Designing a nanobody against a YggT family protein

The target is a YggT family protein from Bacillales: MGSTILQFGQYIFDVYYWLILIAIFGSWFPQFQSSKVGVWVYKLVEPYLNLFRRFIPPLGAIDFSPIIALFAFRFLRGFALEGLRQSLNMIGA

The starting nanobody, numbered sequentially along the chain, is: QVQLQESGGGLVQAGGSLRLSCAASERTLGDFAVGWFRQAPGREREFLAQIRAGSDATYYAESVKDRTTISRDNAKNTVYLEMNNLNADDTGIYFCAAGFGFFGPSPEIFAYWGQGTQVTVSS

The predicted pose of the binder on its target:
């Protein structure tokens, strides 16, 4: 039964998606950025966001790369979970 | 957390140049958007320049962009501000700030601030 593994996969991707959202909105709140929770959120999310900053130039003072990274994550989630589902089917799980 | 320390301030002659440093401890400044601000006596804190998190992309205030350069040296974990052609209106306390803000150079969104370094321009 591979559905339990797939459900954990969905859960992990959804948690990270929420972390990205929290980071984006938290960027307006310095108290959050310096809190223990905020520090951990940015430590987890910044490596992913930095990938997009290398290729996406800012528009003046505004950095749109986190927004693009957020939409890209939705597509990455879809492809990754489909690949997991197919792999589980191949091994009879 | 991040502790920021500005250095390089002092007395500078009008028409001269200034190079300020912002060094950080405990965390890499490359992961932050870093900005420079100044506050002249009796005035509100003014944005000068910022450098983007994760890259060397820069943004400058229109009033100073023709004579100001911000740069980052990740090996030294330091951000620099250079200003040329100084005048008396450039006198004030210069602050370095760091944060994860994505949506503009407002001082209210930066989470970490240095103590400031005094710059005085004389004739």
């Amino acid at each position: 039964m591979g559905s339990t593994i797939l459900q954990f996969g969905q859960y992990i991707f959804d948690v990270y998606y929420w972390l990205i959202l929290i980071a984006i909105f938290g960027s307006w709140f310095p108290q959050f950025q310096s809190s223990k929770v905020g520090v951990w959120v940015y430590k987890l999310v910044e490596p992913y966001l930095n990938l997009f900053r290398r290729f996406i130039p800012p528009l003046g003072a505004i950095d749109f790369s986190p927004i693009i990274a957020l939409f890209a994550f939705r597509f990455l989630r879809g492809f990754a979970l489909e690949g997991l589902r197919q792999s589980l089917n191949m091994i009879g799980a | 957390q991040v502790q920021l320390q500005e250095s390089g301030g002092g007395l500078v002659q009008a028409g001269g140049s200034l190079r300020l440093s912002c060094a950080a401890s405990e965390r890499t400044l490359g992961d932050f958007a870093v900005g420079w601000f100044r506050q002249a006596p009796g005035r509100e804190r003014e944005f000068l320049a910022q450098i983007r998190a994760g890259s060397d992309a820069t943004y400058y205030a229109e009033s100073v962009k023709d004579r100001t350069t911000i740069s980052r040296d990740n090996a030294k974990n330091t951000v620099y501000l250079e200003m040329n052609n100084l005048n008396a209106d450039d006198t004030g306390i210069y602050f370095c700030a760091a944060g994860f803000g994505f949506f503009g150079p407002s001082p209210e969104i930066f989470a970490y601030w240095g103590q400031g370094t005094q710059v005085t321009v004389s004739s």

All structures and binding effects here come from computation, not measurement.

Round 1 makes Y59M+E108V in the binder. Y59, in CDR2, lies against target G60 and A61, while E108, in CDR3, only grazes target P30. The design ranks worse than the start. The model cannot place it reliably, so there are no new contacts to interpret, and neither change can be blamed alone.

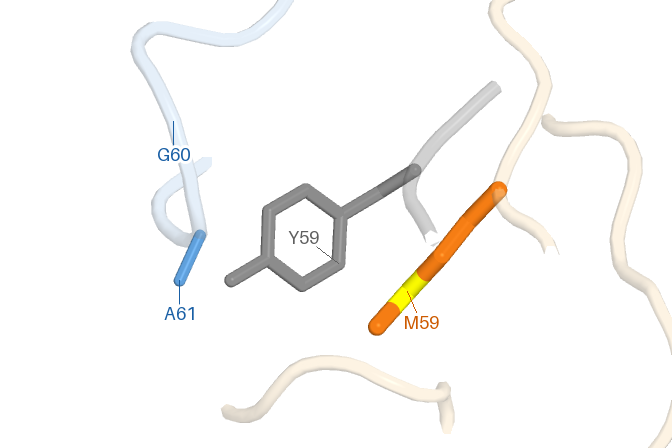
Y59M near target G60 and A61, with the old side chain gray, the new one orange and target residues blue. In every panel, a dashed line is a polar contact in that particular model; the text follows the consensus of the predictions, so the two can differ.

Round 2 tries D31N in CDR1, where the aspartate skims target E46 and N50. Predicted affinity is about unchanged, and the start remains the current lead. N31 settles against E46, while binder A53 loses touch with target R53. Removing a negative charge near a glutamate seems to matter little here.

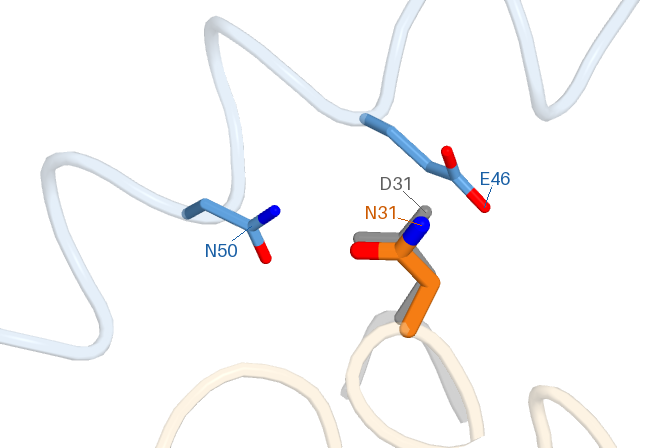
D31N with target E46 and N50.

Round 3 combines E108G+I109L in CDR3. E108 is marginal, and I109 hydrogen-bonds through its backbone to target Q33. The predicted effect is neutral, and neither change is kept. L109 preserves that bond, which needs no particular side chain, and adds contact with target W28 to no evident benefit.

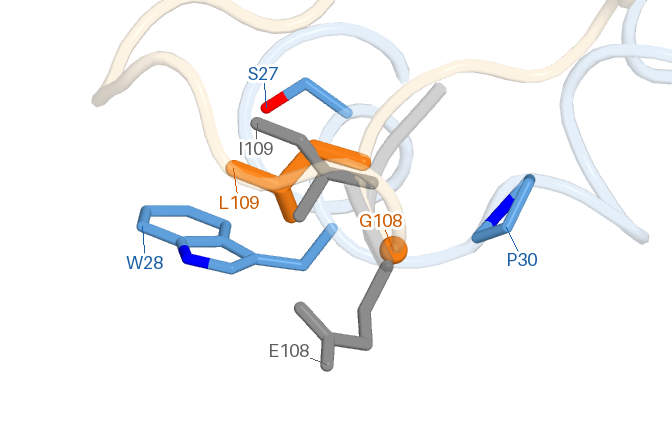
E108G+I109L with target S27, W28 and P30.

Round 4 makes R52Q+G54R in CDR2. R52 forms a salt bridge with target D63, hydrogen-bonds to S65 and the I56 backbone, and lies against P58 and the like-charged R53. Binder G54 brushes target N50 and R53. By the model, this design is less likely to bind. Its placement is uncertain, but a new arginine near target R53 could be repelled.

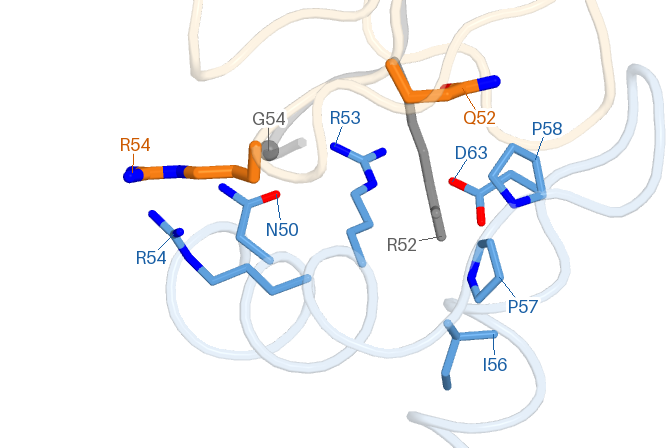
R52Q+G54R with target N50, R53, P58 and D63.

Round 5 tests Y59I+F100L. Y59 covers target G60 and A61; F100, in CDR3, rests on target Q33, Y42 and E46. The predicted effect is negative. No dependable structure emerges, so the loss of broad aromatic surfaces is only a possible explanation.

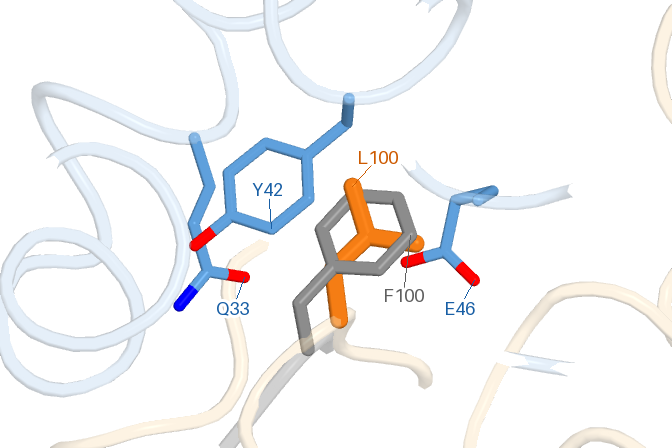
F100L with target Q33, Y42 and E46.

Round 6 makes R52F alone, replacing the arginine that pairs with target D63 beside target R53. Predicted affinity increases, and this becomes the current lead. F52 lies against target P58, A61 and D63. The salt bridge and hydrogen bonds are gone, but so is the close approach of like charges, and a nonpolar ring probably suits the proline and alanine of this loop. A salt bridge is not always worth its surroundings.

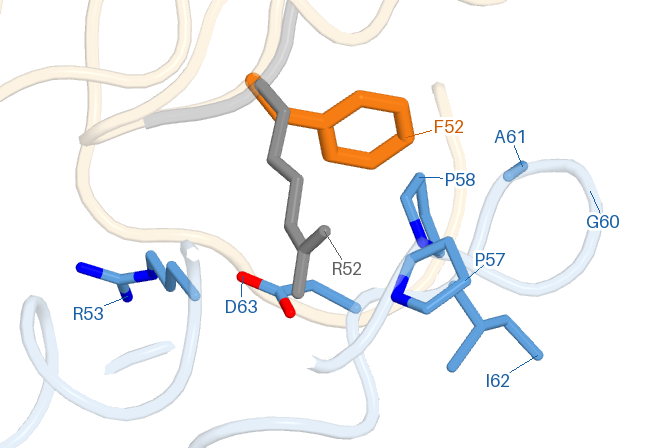
R52F with target R53, P58, A61 and D63.

Round 7 adds F100R+F110Y in CDR3. F100 touches target Q33, Y42 and E46, whereas F110 hardly reaches target P30. The design ranks better, and both changes enter the current lead. R100 keeps contact with Q33 and Y42, gains a backbone hydrogen bond to target S27 and forms a salt bridge with E46. Y110 stays peripheral. Arginine's long chain and positive tip plausibly suit this polar patch, though the pair is not separated.

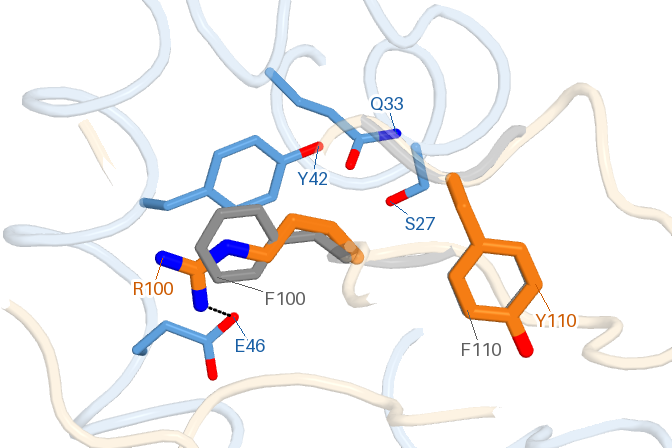
F100R+F110Y with target S27, Q33, Y42 and E46.

Round 8 makes A33K+F102Y. Binder A33, in CDR1, has no stable target contact. F102, in CDR3, sits among target I24, S27, W28 and P66 and bonds backbone to backbone with D63. The predicted effect is positive, and both changes are carried into the current lead. Y102 leaves W28, reaches target Y42 and L49, and hydrogen-bonds to E46, which no longer shows its salt bridge to binder R100. Binder Q50 gains a bond to the target A61 backbone. K33 makes no lasting contact, so the tyrosine is the likelier contributor.

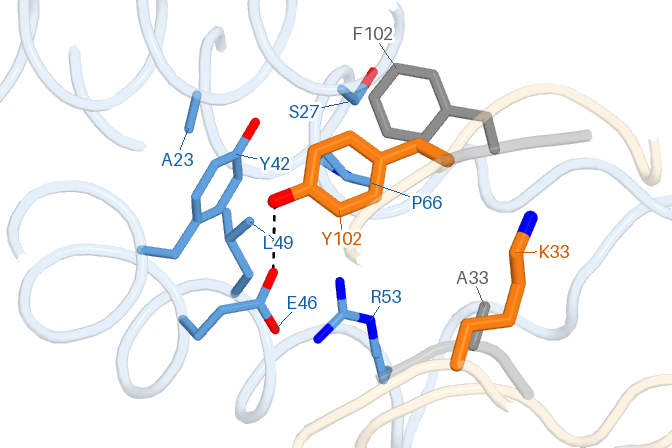
A33K+F102Y with target S27, Y42, E46, L49 and P66.

Round 9 tries G99M+I109L in CDR3. G99 lightly touches target Q33; I109 now rests on target W28 as well as bonding to Q33. Predicted affinity decreases sharply. M99 finds little to touch, L109 loses the Q33 bond, and binder G104 loses its backbone bond to target A61. Since I109L was tolerated in the round 3 pairing, suspicion falls on replacing a glycine that may let the loop take its shape.

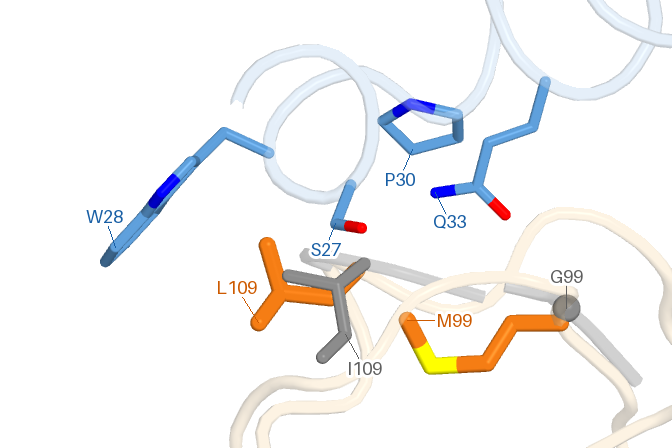
G99M+I109L with target S27, W28, P30 and Q33.

Round 10 makes Y102F alone, removing the hydroxyl that bonds to target E46 from a ring that also meets Y42 and L49. The design ranks worse. F102 retains target I24, S27, P66 and D63 but loses E46, Y42 and L49, and the returning salt bridge from binder R100 to E46 does not compensate. This reversal isolates the tyrosine's predicted benefit: its hydroxyl probably anchors the ring at E46.

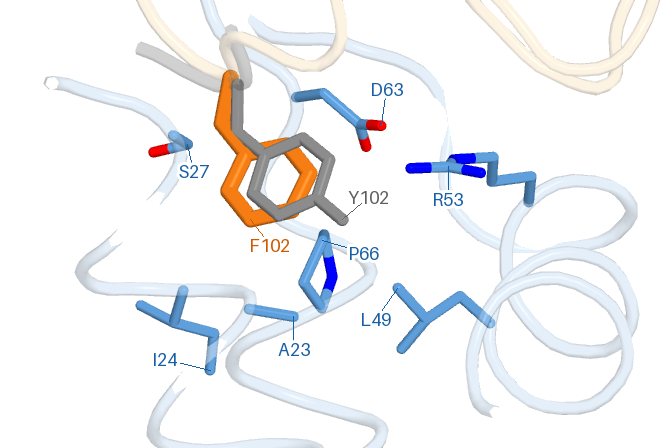
Y102F with target I24, S27, L49, D63 and P66.

Round 11 pairs G99D+R100Q. G99 lies at the edge of target Q33, and R100 contacts Q33 and Y42. The model finds binding much less likely. D99 makes only glancing contacts, Q100 keeps the backbone bond but otherwise leaves Q33, and binder F103 slips from target I24 and I67. A more negative loop may suit the E46 region poorly, or the glycine may again be missed.

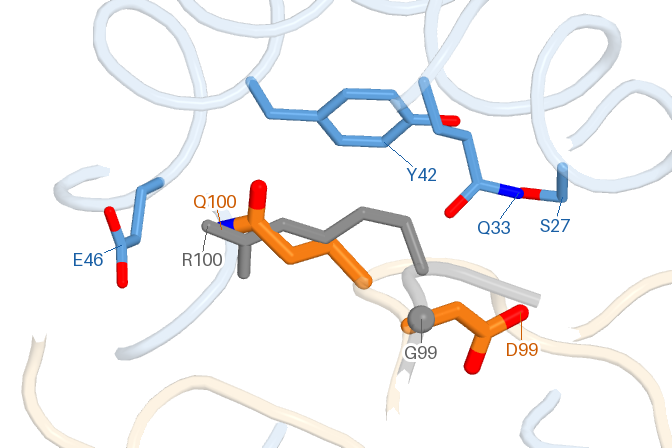
G99D+R100Q with target S27, Q33, Y42 and E46.

Round 12 makes P105L+Y112A in CDR3, where P105 touches target A61 and Y112 touches target S34. The predicted effect is strongly negative. L105 still reaches A61, but A112 has no steady partner, and binder G104 and I109 lose their target contacts. Losing proline's rigidity, tyrosine's bulk or both may unsettle the loop.

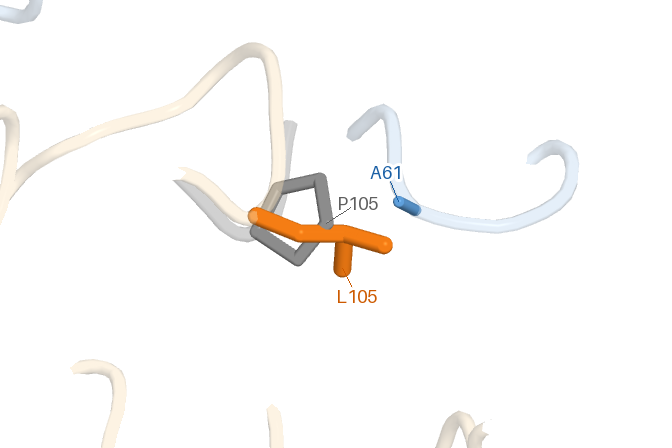
P105L with target A61.

Round 13 tests F52Y, adding a hydroxyl to the ring that lies on target P58, A61 and D63. Predicted affinity decreases. Y52 keeps those contacts and hydrogen-bonds to the target backbone at G60, A61 and I62, while binder Q50 loses its bond to A61. The contacts do not readily explain the decline; perhaps the new bonds fail to repay the cost of stripping water from the hydroxyl.

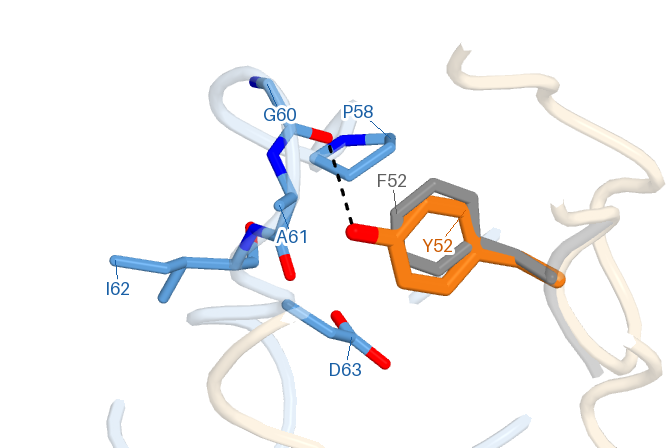
F52Y with target P58, G60, A61, I62 and D63.

Round 14 makes Y102N+F103R. Y102 spans the target surface from I24 to E46 and P66, and F103, next in CDR3, nestles among target I24, W28, I62 and I67. The design ranks far worse. N102 makes only faint contact, and R103 retains just W28. A small amide and a charged chain are probably poor substitutes for rings on this largely hydrophobic surface.

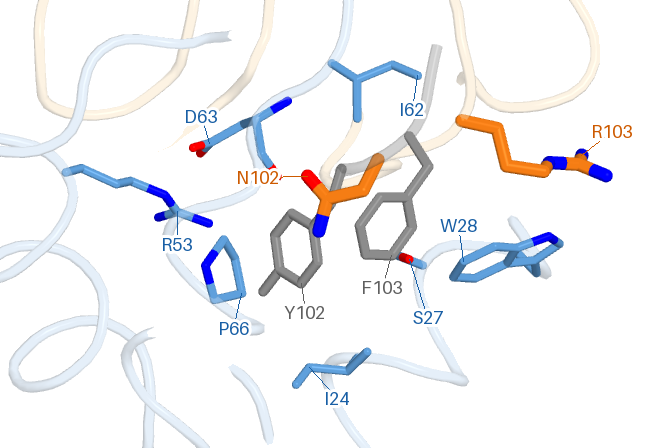
Y102N+F103R with target I24, S27, W28, I62 and P66.

Round 15 tries R100A+G101Y in CDR3. R100 rests on target Q33 and Y42, while G101 skirts target S27 and Q33. By the model, binding becomes far less likely. A100 keeps the arginine's partners, and Y101 reaches target R53 and hydrogen-bonds to D63. However, binder Q50 and G104 lose their bonds to target A61, and F103 leaves target I24. The added ring may win its contacts by displacing its neighbors.

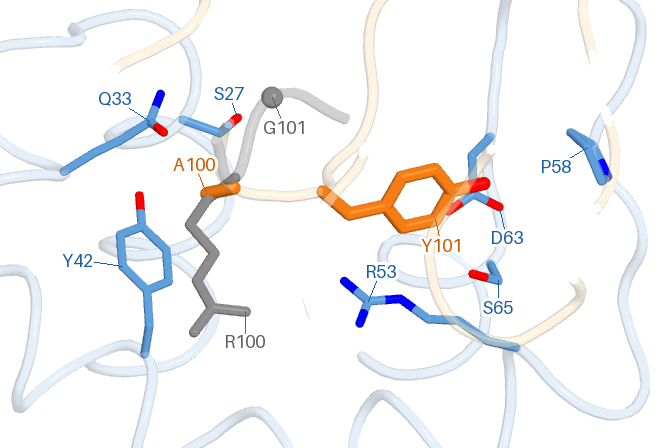
R100A+G101Y with target Q33, Y42, R53 and D63.

Round 16 combines R100L+Y112K, altering the residues that meet target Q33 and Y42, and target S34, respectively. Predicted affinity decreases steeply. L100 keeps Y42 and the backbone bond to Q33, but K112 scarcely reaches S34. Binder I109 loses target W28 and Q33, and A111 also leaves Q33. I109 came away in round 12 too, suggesting that Y112 supports this end of CDR3.

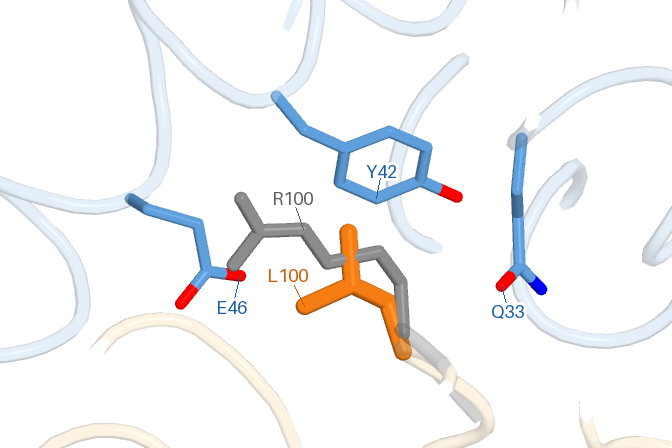
R100L with target Q33, Y42 and E46.

Round 17 makes G101L+I109P. G101 is in slight contact with target S27 and Q33, and I109 holds target W28 and Q33. The predicted effect is markedly negative, with no trustworthy placement. Proline lacks a backbone NH and restricts the chain, while leucine may crowd the glycine's space; either could distort CDR3.

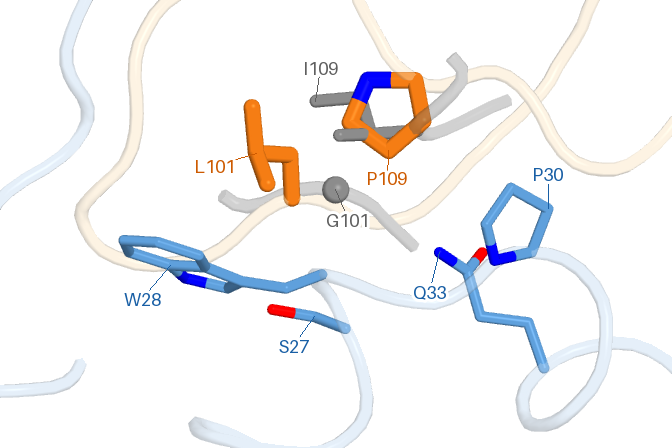
G101L+I109P with target S27, W28, P30 and Q33.

Round 18 tests F52E+F103L. F52 covers target P58, A61 and D63, and F103 lies among target I24, W28, I62 and I67. This design ranks much worse. The model gives no reliable arrangement, but glutamate could repel D63, and leucine may underfill the space the ring occupies.

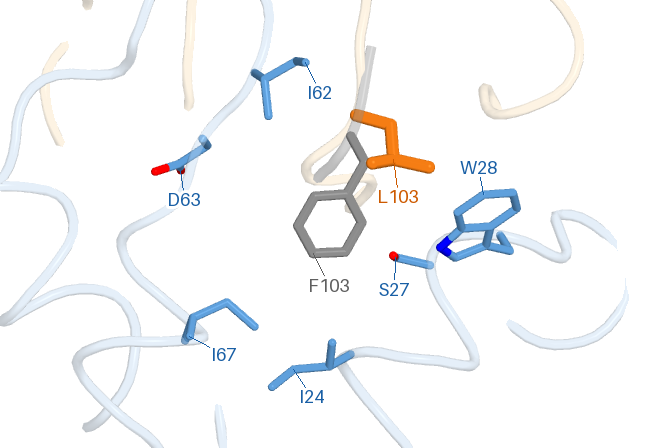
F103L with target I24, W28, I62 and I67.

Round 19 makes Y59S+Y102T, replacing the ring on target G60 and A61 and the ring that bonds to target E46. Binding is far less likely, by the model. S59 hydrogen-bonds to the G60 backbone, and T102 keeps only target P66 and the backbone bond to D63. Both retain a hydroxyl, but apparently lack the reach and surface of tyrosine.

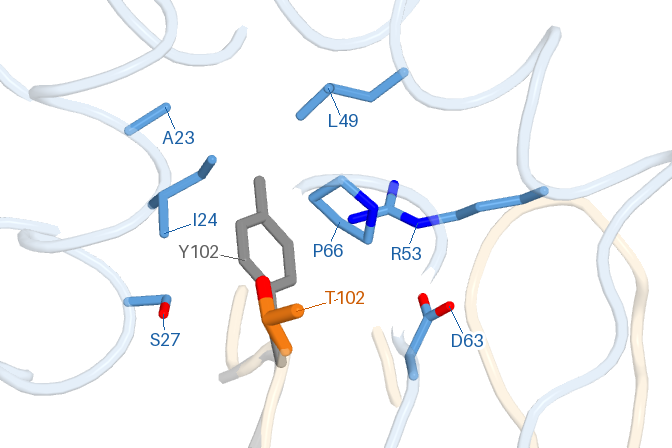
Y102T with target I24, S27, L49, D63 and P66.

The best design is the lead from round 8, carrying A33K+R52F+F100R+F102Y+F110Y. It ranks far better than the start, although its predicted interface is only moderately confident.

Its sequence is: QVQLQESGGGLVQAGGSLRLSCAASERTLGDFKVGWFRQAPGREREFLAQIFAGSDATYYAESVKDRTTISRDNAKNTVYLEMNNLNADDTGIYFCAAGRGYFGPSPEIYAYWGQGTQVTVSS

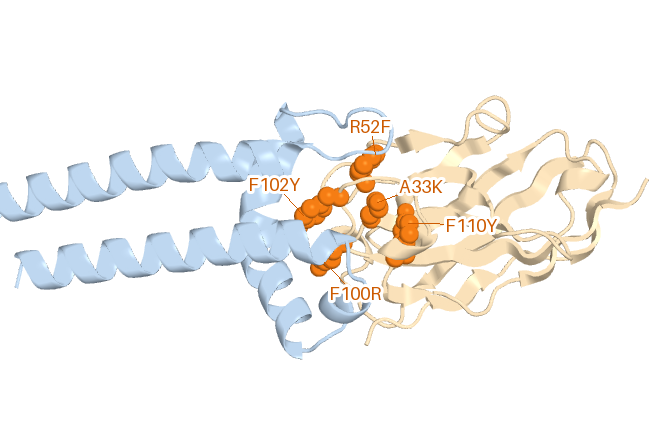
The whole final complex, with the target pale blue, the binder pale orange and side chains that differ from the start as orange spheres.

Against this target, the predictions favor aromatic rings matched to their surroundings. At binder 52 they prefer phenylalanine on the target's P58 to D63 loop over arginine or tyrosine. At binder 102 they prefer tyrosine, whose ring meets target I24, Y42, L49 and P66 while its hydroxyl reaches E46. These preferences rest on single changes.

Paired changes give weaker support for F103 in the hydrophobic patch of target I24, W28, I62 and I67, R100 along target Q33 and Y42, Y59 and P105 near target A61, and Y112 at target S34. The predictions also favor preserving the CDR3 backbone bonds to target Q33, A61 and D63. They argue against replacing binder G99 or G101 with larger residues, putting proline at 109, shrinking or charging the rings at 52, 102 and 103, and assuming that extra hydrogen bonds always help.